Mutating a minibinder against dihydrofolate reductase

The surface this binder covers is made of a helix and several neighboring loops. Prolines and aromatic side chains give it a greasy stretch, with lysines and acidic residues close by. It belongs to dihydrofolate reductase from Micrococcaceae, the enzyme that reduces dihydrofolate to tetrahydrofolate.

The target sequence is: MSPTHRSGTEQRMVGAIWAQTTDGVIGDAGTMPWQVPEDLAHFKRITEGHPVIMGRRTWESFPEKFRPLPGRTNIVLTSDAPAHDRLRAAGAQPASSLEQALELAERAAGSEEIWIIGGGKVYAETLHLIDTAIITVLDLNLDGDTRAPELGAQFTCSLSDPAEGWHTSKTNTGYRFESWQRTKDLTK

The starting binder, a helical protein of 85 residues, is: SEFSEEEKAFVEKAKELAKKVMKDYEVEDEEEINDILYDVEFMAEMKFPILKKKGEKFSDLSEEEVDQIIEEAIDLAEEYIKSKR

This is the structural model for those sequences.
């Protein structure tokens, strides 16, 4: 039928997960997940047990002793060939292209879900592939150099937690979790 | 990357306070305790590179800013415990 149709009973899901402010800031050098502790817990629940794909700046934003992220195959996109040996030594799987990253992810444990975890350039380049975006929205203002990609009309918000309004962190930051799904029939 | 003695002491204080929370909730499983402490340490240590990029030091934080980061560590421990109950 359409060129974007997957064959029959395809069950593999490619998703993206990020946190953003209400005005769309996703990071200053790719570092948003620690704004509220509830978001770190949420990120872990969603991604644990599945392969994760990230750019090198996101990999480098984690302190060295916390990478690779445990319980997940860590795939790092970079065209910098000298970095590949260092990444392997650190326990990551380097990939020089998105196609290679996806091949690595498909072979990894838990590959029924593949998660794009940043940064902004990687989200933008992978938007055409994702079925789902899991977005934490933070009711705060940050100076940031990176903004979330626009999902476009192909996505609809299928779930919001809470359904209306905000959770409040113990530090009085409003937050909510949204699940956005690609709708298959937007060729009109 | 290396952290200052102040930064290391702060991380250990955050972990110590998280242990007190875990004790208050009667968390006794060692794997669960270590998992929570891992994430408390991760979240605390993520603050230091951000300060460095902004040309700031941990010693430049006000008492209120330090207390906020400690409260985040406590909140993380409580969140994990509640999510498992």
């Amino acid at each position: 039928m359409s060129p974007t149709h997957r064959s029959g009973t395809e069950q593999r899901m490619v998703g993206a997960i990020w946190a953003q402010t209400t005005d769309g800031v996703i990071g200053d050098a790719g570092t948003m997940p620690w704004q509220v502790p509830e978001d770190l817990a949420h990120f872990k629940r969603i991604t644990e047990g599945h392969p994760v794909i990230m750019g090198r700046r996101t990999w480098e934003s984690f302190p060295e002793k916390f990478r690779p992220l445990p319980g997940r195959t860590n795939i790092v996109l970079t065209s910098d060939a000298p970095a590949h040996d260092r990444l392997r030594a650190a326990g990551a799987q380097p990939a020089s292209s998105l196609e290679q990253a996806l091949e690595l992810a498909e072979r990894a444990a838990g590959s029924e879900e593949i998660w794009i975890i940043g940064g902004g350039k990687v989200y933008a380049e992978t938007l055409h592939l994702i079925d789902t975006a899991i977005i934490t929205v933070l009711d705060l203002n940050l100076d940031g150099d990176t903004r979330a990609p626009e999902l476009g009309a192909q996505f609809t918000c299928s779930l919001s937690d809470p359904a209306e309004g905000w959770h409040t962190s113990k530090t009085n930051t409003g937050y909510r979790f949204e699940s956005w799904q690609r709708t298959k029939d937007l060729t009109k | 990357s290396e952290f200052s003695e102040e930064e290391k002491a702060f991380v250990e204080k955050a972990k110590e306070l998280a242990k007190k929370v875990m004790k208050d909730y009667e968390v006794e499983d060692e794997e669960e305790i270590n998992d929570i402490l891992y994430d408390v340490e991760f979240m605390a240590e993520m603050k230091f590179p951000i300060l460095k990029k902004k040309g700031e030091k941990f010693s430049d934080l006000s008492e209120e800013e330090v207390d906020q980061i400690i409260e985040e560590a406590i909140d993380l421990a409580e969140e994990y415990i509640k999510s498992k109950r």

The binder's second helix lies across the target's W34, F62, P63 and F66, while its third helix covers P37 and A41 and reaches K170 and T171. Each round makes one or more mutations in the best binder so far, called the parent. All structures and binding changes here are computed by a model, not measured.

Round 1 makes E41V in the second helix, where the glutamate rests against the target's K65 and F66 and forms a salt bridge with that lysine. Predicted binding is reduced, and the starting design stays the parent. The model cannot place the variant reliably, but a short, uncharged valine probably lacks both the reach and the charge pairing of glutamate.

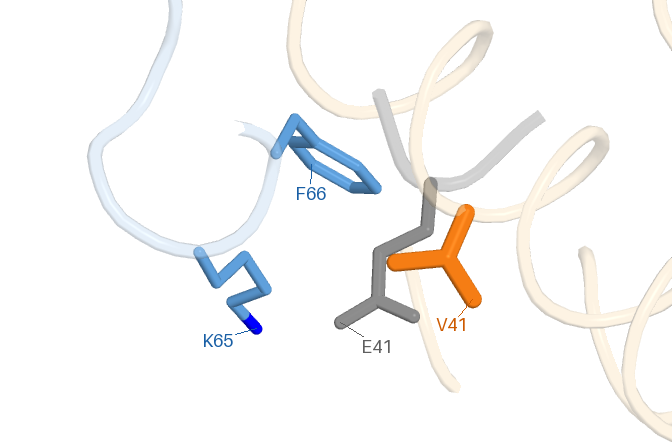
E41V is shown with the old side chain in gray, the new one in orange, and the target's K65 and F66 in blue. The close-ups each come from a single predicted structure, whose polar contacts are dashed; a bond that most other predictions lack is treated as absent in the text.

Round 2 tries A18V in the first helix, at a position with no lasting hold on the target. The result is a predicted gain, and V18 enters the parent. The valine makes no steady contact either. Elsewhere, binder K53 gains a salt bridge to target D28, and binder I50 leaves target T31. The larger side chain may adjust how the binder's own helices pack.

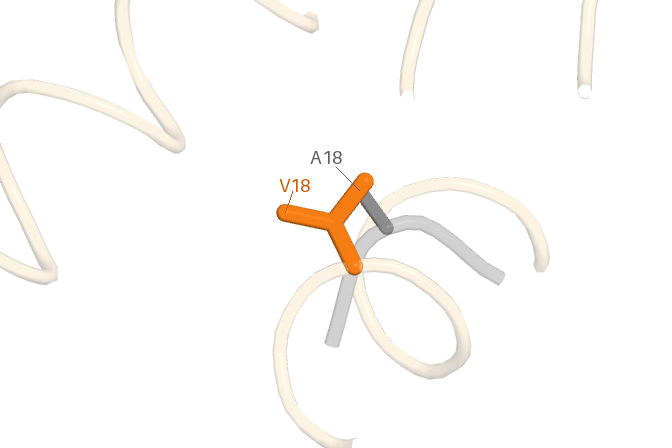
A18V is shown with no target residue near enough to draw.

Round 3 pairs M46Y with E72Y. The methionine, in the second helix, touches the target's P33, W34, F62 and P63, and the glutamate, in the third, touches P37 and T171. A large predicted loss follows, so neither is kept. No dependable bound structure emerges. Either ring could crowd its site, but the pair cannot tell us which.

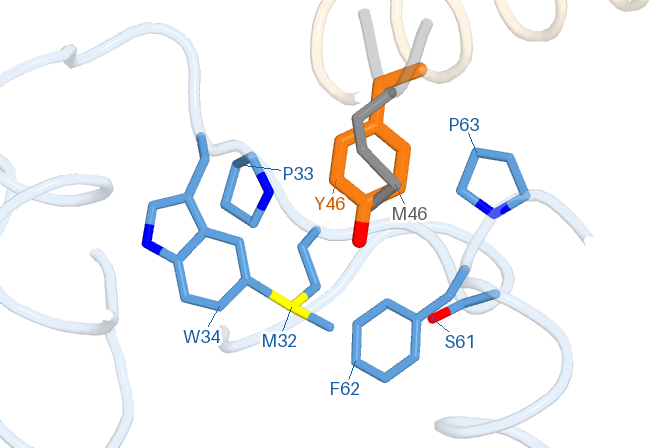
M46Y sits among the target's M32, P33, W34, S61, F62 and P63.

Round 4 combines M43Y in the second helix with Y80L in the third. M43 lies against the target's P37 and L40, and Y80 against its A41 and K44. Predicted binding is greatly improved, and both mutations carry forward. Y43 keeps the methionine's partners and adds target W34 and V36, while L80 touches only A41. Binder D39 also settles against target K44, and binder S83 against target R45. The broader reach of the ring at 43 is a plausible cause, though neither mutation is tested alone.

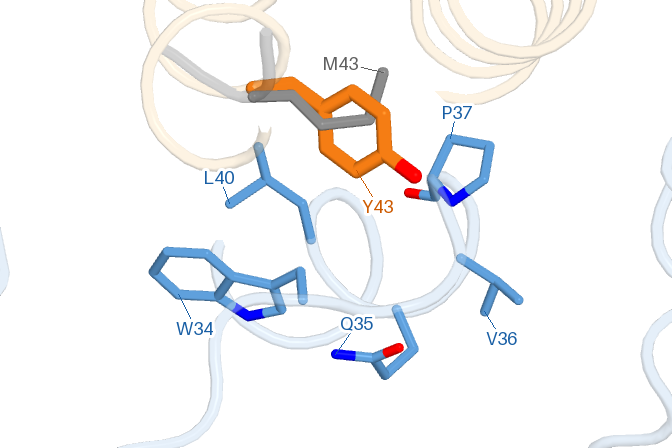
M43Y is shown beside the target's W34, Q35, V36, P37 and L40.

Round 5 makes Y43K and E45W, both in the second helix. Y43 covers the target's W34, V36, P37 and L40, while E45 pairs with its K65 and leans on F66. The combination is predicted to be very harmful and is dropped. The model finds no convincing way to dock it. Putting a charged lysine on a nonpolar patch is a likely cost, and the bulky tryptophan may add to it.

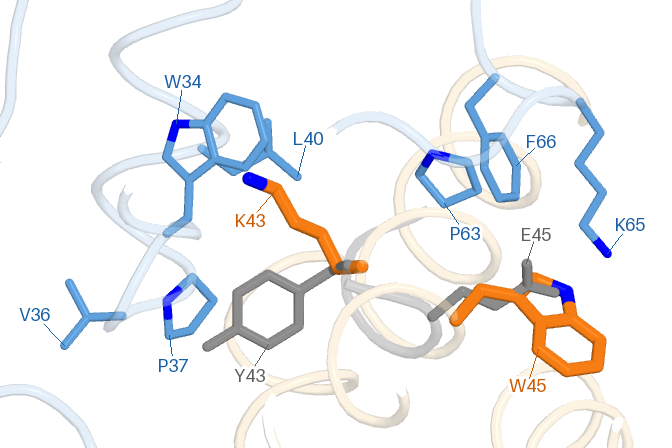
Y43K and E45W are laid onto the parent's pose, near target W34, P37, L40, K65 and F66.

Round 6 tries E45Y alone, replacing the same glutamate beside target K65 and F66. This is predicted to be helpful, and Y45 joins the parent. The tyrosine gives up the salt bridge but stays on F66. At the binder's N terminus, E2 and F3 now touch target P63, and E2 hydrogen bonds to the backbone of target E64. Aromatic packing may be worth more here than the charge pair.

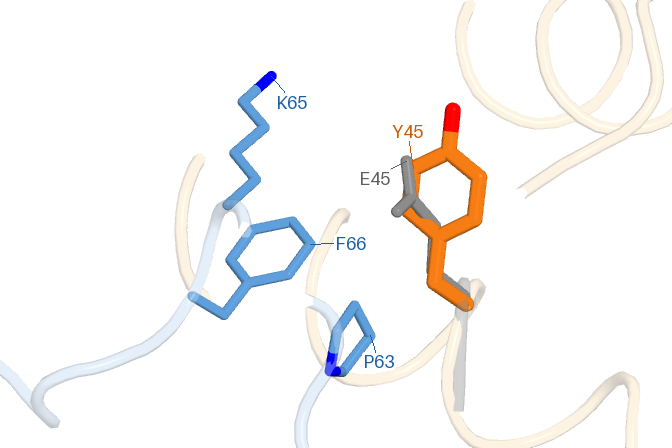
E45Y is shown with the target's P63, K65 and F66.

Round 7 makes F42S in the second helix, where the phenylalanine nestles among the target's W34, F62, P63, F66 and L69. Predicted binding is sharply reduced, and F42 stays. The variant has no trustworthy placement, presumably because a small polar serine leaves this hydrophobic hollow unfilled.

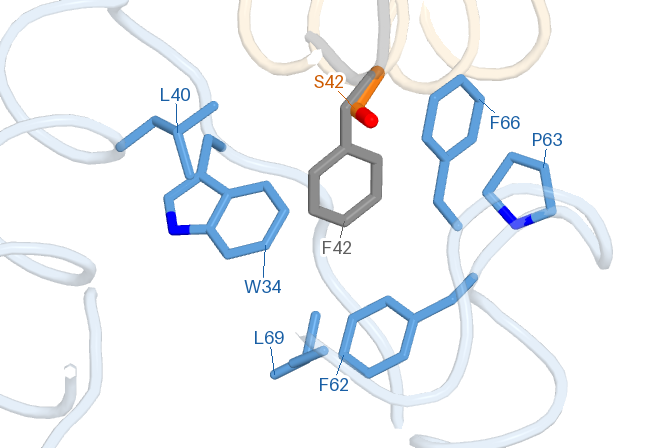
F42S is laid onto the parent's pose among target W34, L40, F62, P63, F66 and L69.

Round 8 turns to the third helix with D75S. The aspartate touches the target's P37 and K170 and sits near the like charge of its E38. Predicted binding is essentially unchanged, so the parent stands. Serine keeps the packing and removes the repulsion, a relief perhaps offset by weaker attraction to K170.

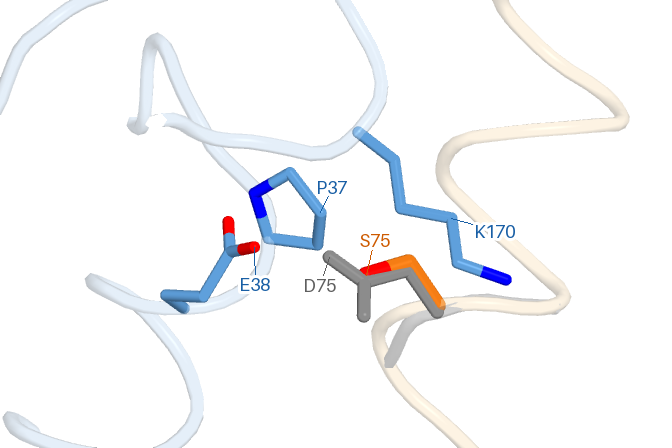
D75S is shown with the target's P37, E38 and K170.

Round 9 tries D75A at that same spot beside target P37, E38 and K170. The swap is predicted to be harmless, but it offers no clear benefit and is not kept. Alanine still touches P37 and K170, which suggests that this position has no need of a polar group.

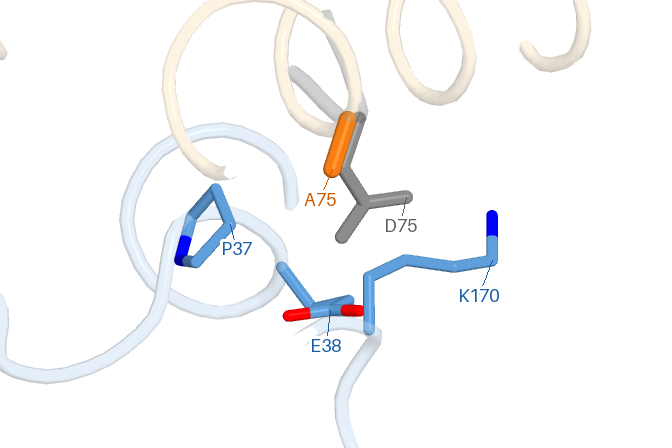
D75A appears next to the target's P37, E38 and K170.

Round 10 combines L17H in the first helix with V66L and D75A in the third. Of the old residues, only D75 steadily touches the target, at P37 and K170. There is no real predicted change, and the parent remains. H17 and L66 stay off the interface, A75 keeps the aspartate's packing, and binder E72 loses a hydrogen bond to target T171. The effects may be small, or they may cancel.

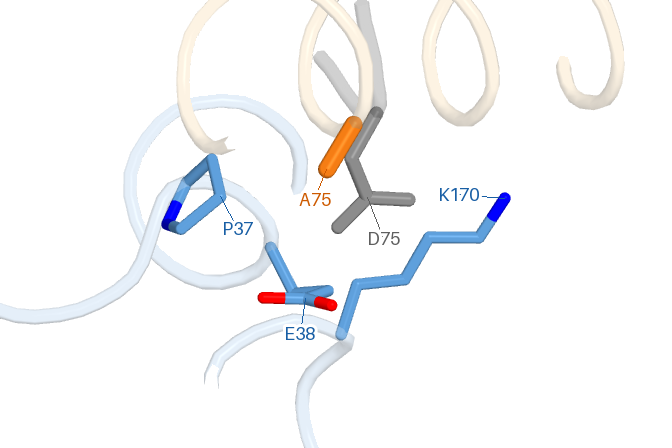
D75A, one of this round's mutations, is shown with target P37, E38 and K170.

Round 11 makes E72D, L76A and E78R along the third helix. E72 touches target P37 and hydrogen bonds to T171, L76 rests on target P37, L40 and A41, and E78 forms a salt bridge with target K170. The predicted loss is large, and all are discarded. D72 only grazes P37 and T171, A76 hardly reaches P37 and L40, and R78 just brushes K170. Binder K47 also loses its hydrogen bond to the backbone of target Q35. Shorter side chains and a reversed charge probably loosen this helix together.

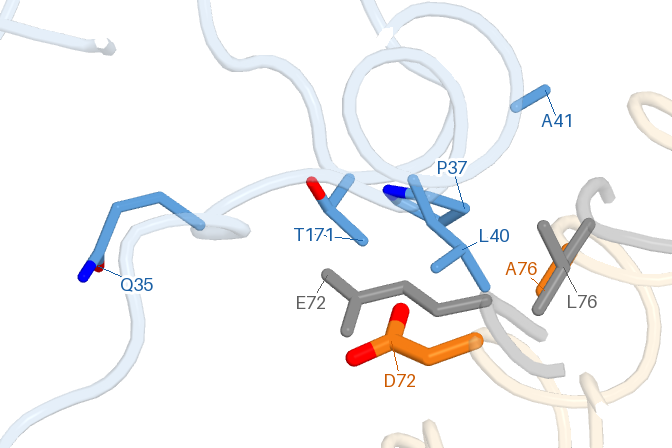
L76A and E72D are shown with target Q35, P37, L40, A41 and T171.

Round 12 pairs Q68G with L76A. In the third helix, Q68 touches target T171, while L76 spans target P37, L40 and A41. Predicted binding is reduced, leaving the parent in place. G68 has no steady partner, and A76 retains only P37. Lost packing is the likely reason, and glycine may also destabilize the helix.

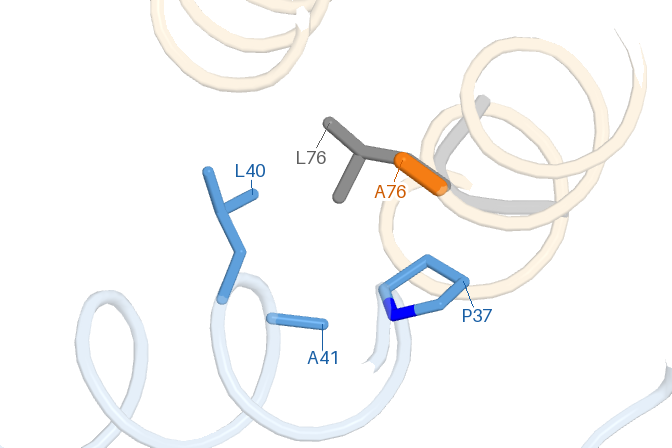
L76A is shown against the target's P37, L40 and A41.

Round 13 makes E72R alone, replacing the glutamate that touches target P37 and hydrogen bonds to T171. It is predicted to be strongly harmful and is not kept. Arginine still touches both residues, but that hydrogen bond is gone. The second helix suffers too, as binder Y43, M46 and K47 lose their contacts with target V36, P33 and Q35, respectively. A long, positive side chain near target K170 may shift the whole binder.

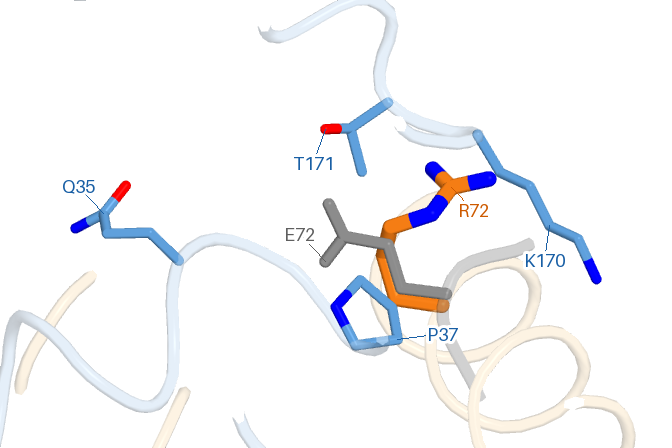
E72R is shown with the target's Q35, P37, K170 and T171.

Round 14 brings together Y38R, F42Y and Q68M. Y38, in the second helix, lies on target F66 and P70, F42 fills the hollow around target F62, and Q68 touches target T171. The outcome is a large predicted loss, and the parent holds. With no reliable model of the complex, the cause is uncertain. Burying a hydroxyl at 42 and removing the ring at 38 are both candidates.

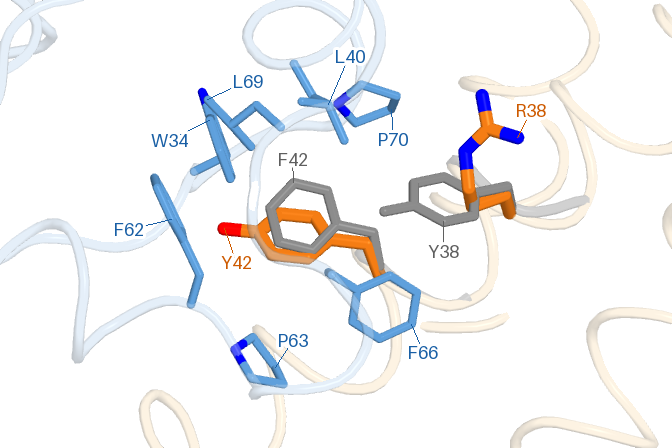
F42Y and Y38R are laid onto the parent's pose, near target W34, F62, F66, L69 and P70.

Round 15 makes D39E and I50M in the second helix, plus E72D. D39 forms a salt bridge with target K44, I50 touches target P33, and E72 meets target P37 and T171. Predicted binding is about the same, so none carries forward. E39 and M50 keep their predecessors' partners, while D72 holds only P37. Binder Y38 gains a hydrogen bond to the target's backbone as K47 loses one. These conservative swaps seem to preserve enough of the original chemistry.

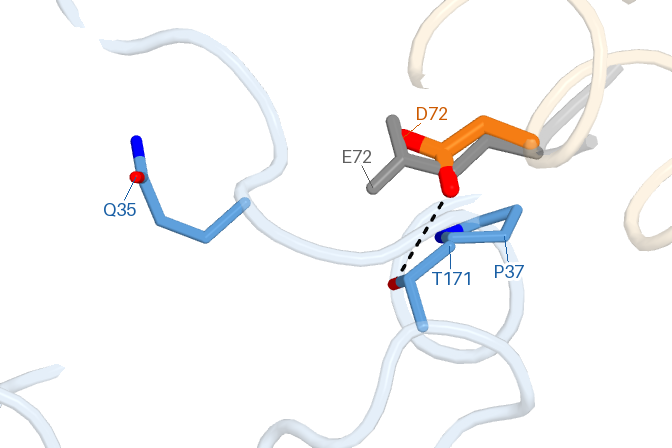
E72D is shown with the target's Q35, P37 and T171.

Round 16 tries E71D and D75V in the third helix. E71 touches target T171, and D75 touches target P37 and K170. The pair is predicted to be neutral and is set aside. D71 falls out of contact, V75 adds target E38 to the existing partners, and binder E78 loses its salt bridge to K170. The added packing may roughly balance the losses.

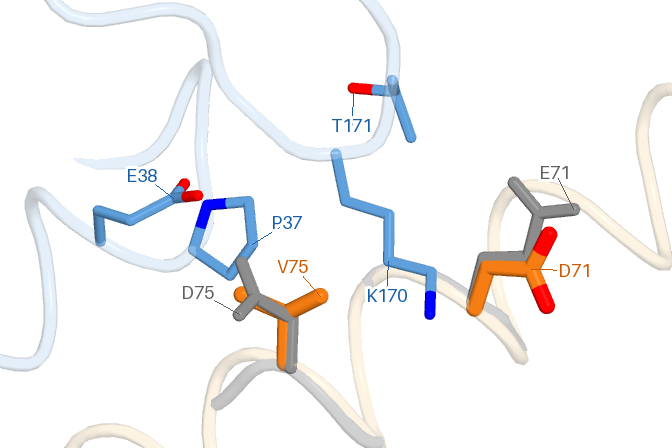
D75V and E71D are shown with target P37, E38, K170 and T171.

Round 17 combines K47F and E72L. K47, in the second helix, hydrogen bonds to the backbone of target Q35, and E72 hydrogen bonds to target T171 while touching P37. A predicted loss results, and the parent stays. F47 moves onto target W34, and L72 still touches P37 and T171, with several nearby contacts rearranged. The new greasy contacts apparently do not repay the polar ones they replace.

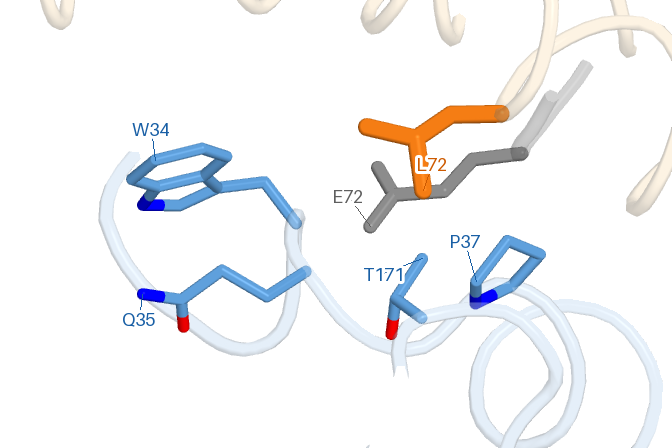
E72L is shown with the target's W34, Q35, P37 and T171.

Round 18 makes E56I in a binder loop, along with V66L and D75A. E56 and V66 have no steady target partners, while D75 touches target P37 and K170. Predicted binding is improved, and all are kept. I56 and L66 remain off the interface, and A75 keeps the same packing. Binder F42 trades target W34 and L69 for L40, and binder Y43 leaves W34 for target Q35, gaining a backbone hydrogen bond. The mutated residues' own contacts do not explain the gain. This variant differs from round 10 both in having E56I and in lacking L17H, so no single mutation earns the credit.

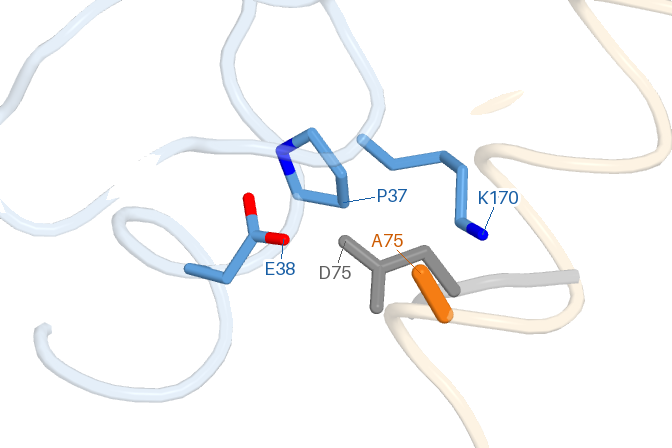
D75A is drawn beside the target's P37, E38 and K170.

The best design is the one from round 18, a large predicted gain over the start with a confidently modelled interface. It carries A18V, M43Y, E45Y, E56I, V66L, D75A and Y80L.

Its sequence is: SEFSEEEKAFVEKAKELVKKVMKDYEVEDEEEINDILYDVEFYAYMKFPILKKKGIKFSDLSEEELDQIIEEAIALAEELIKSKR

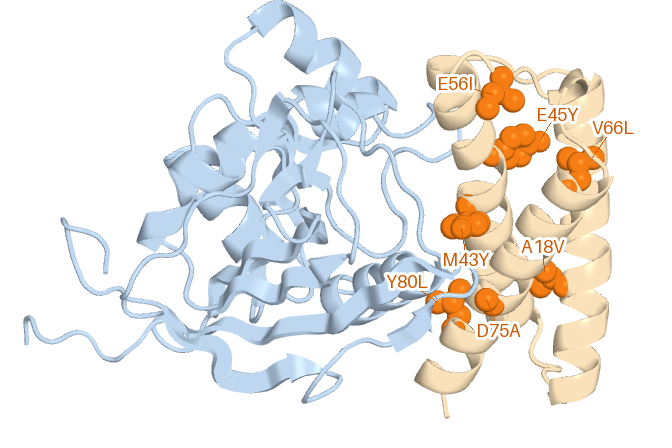
The whole final complex shows the target in pale blue and the binder in pale orange, with side chains that differ from the start as orange spheres.

Against this target, the predictions favor an aromatic face on the binder's second helix. That means phenylalanine at 42 against target L40, F62, P63 and F66, tyrosine at 43 over target Q35, P37 and L40, and tyrosines at 38 and 45 on target F66. Around that face, glutamate is preferred to valine at 41, and either acid at 39 pairs with target K44. The best design also retains binder M46 and K47, though each is only replaced alongside another mutation.

On the third helix, the predictions favor leucine at 76 across target P37, L40 and A41, and an acidic residue at 72 beside target P37 and T171. Position 75 is permissive, accepting aspartate, serine, alanine or valine. Positions away from the interface also deserve attention, as valine at 18 shows.

The clearest things to avoid are a small polar residue at 42 and arginine at 72, each a large predicted loss on its own. Combined mutations also argue, less directly, against positive charges at 38, 43 and 78, bulky neutral residues at 72, and trimming 76 to alanine.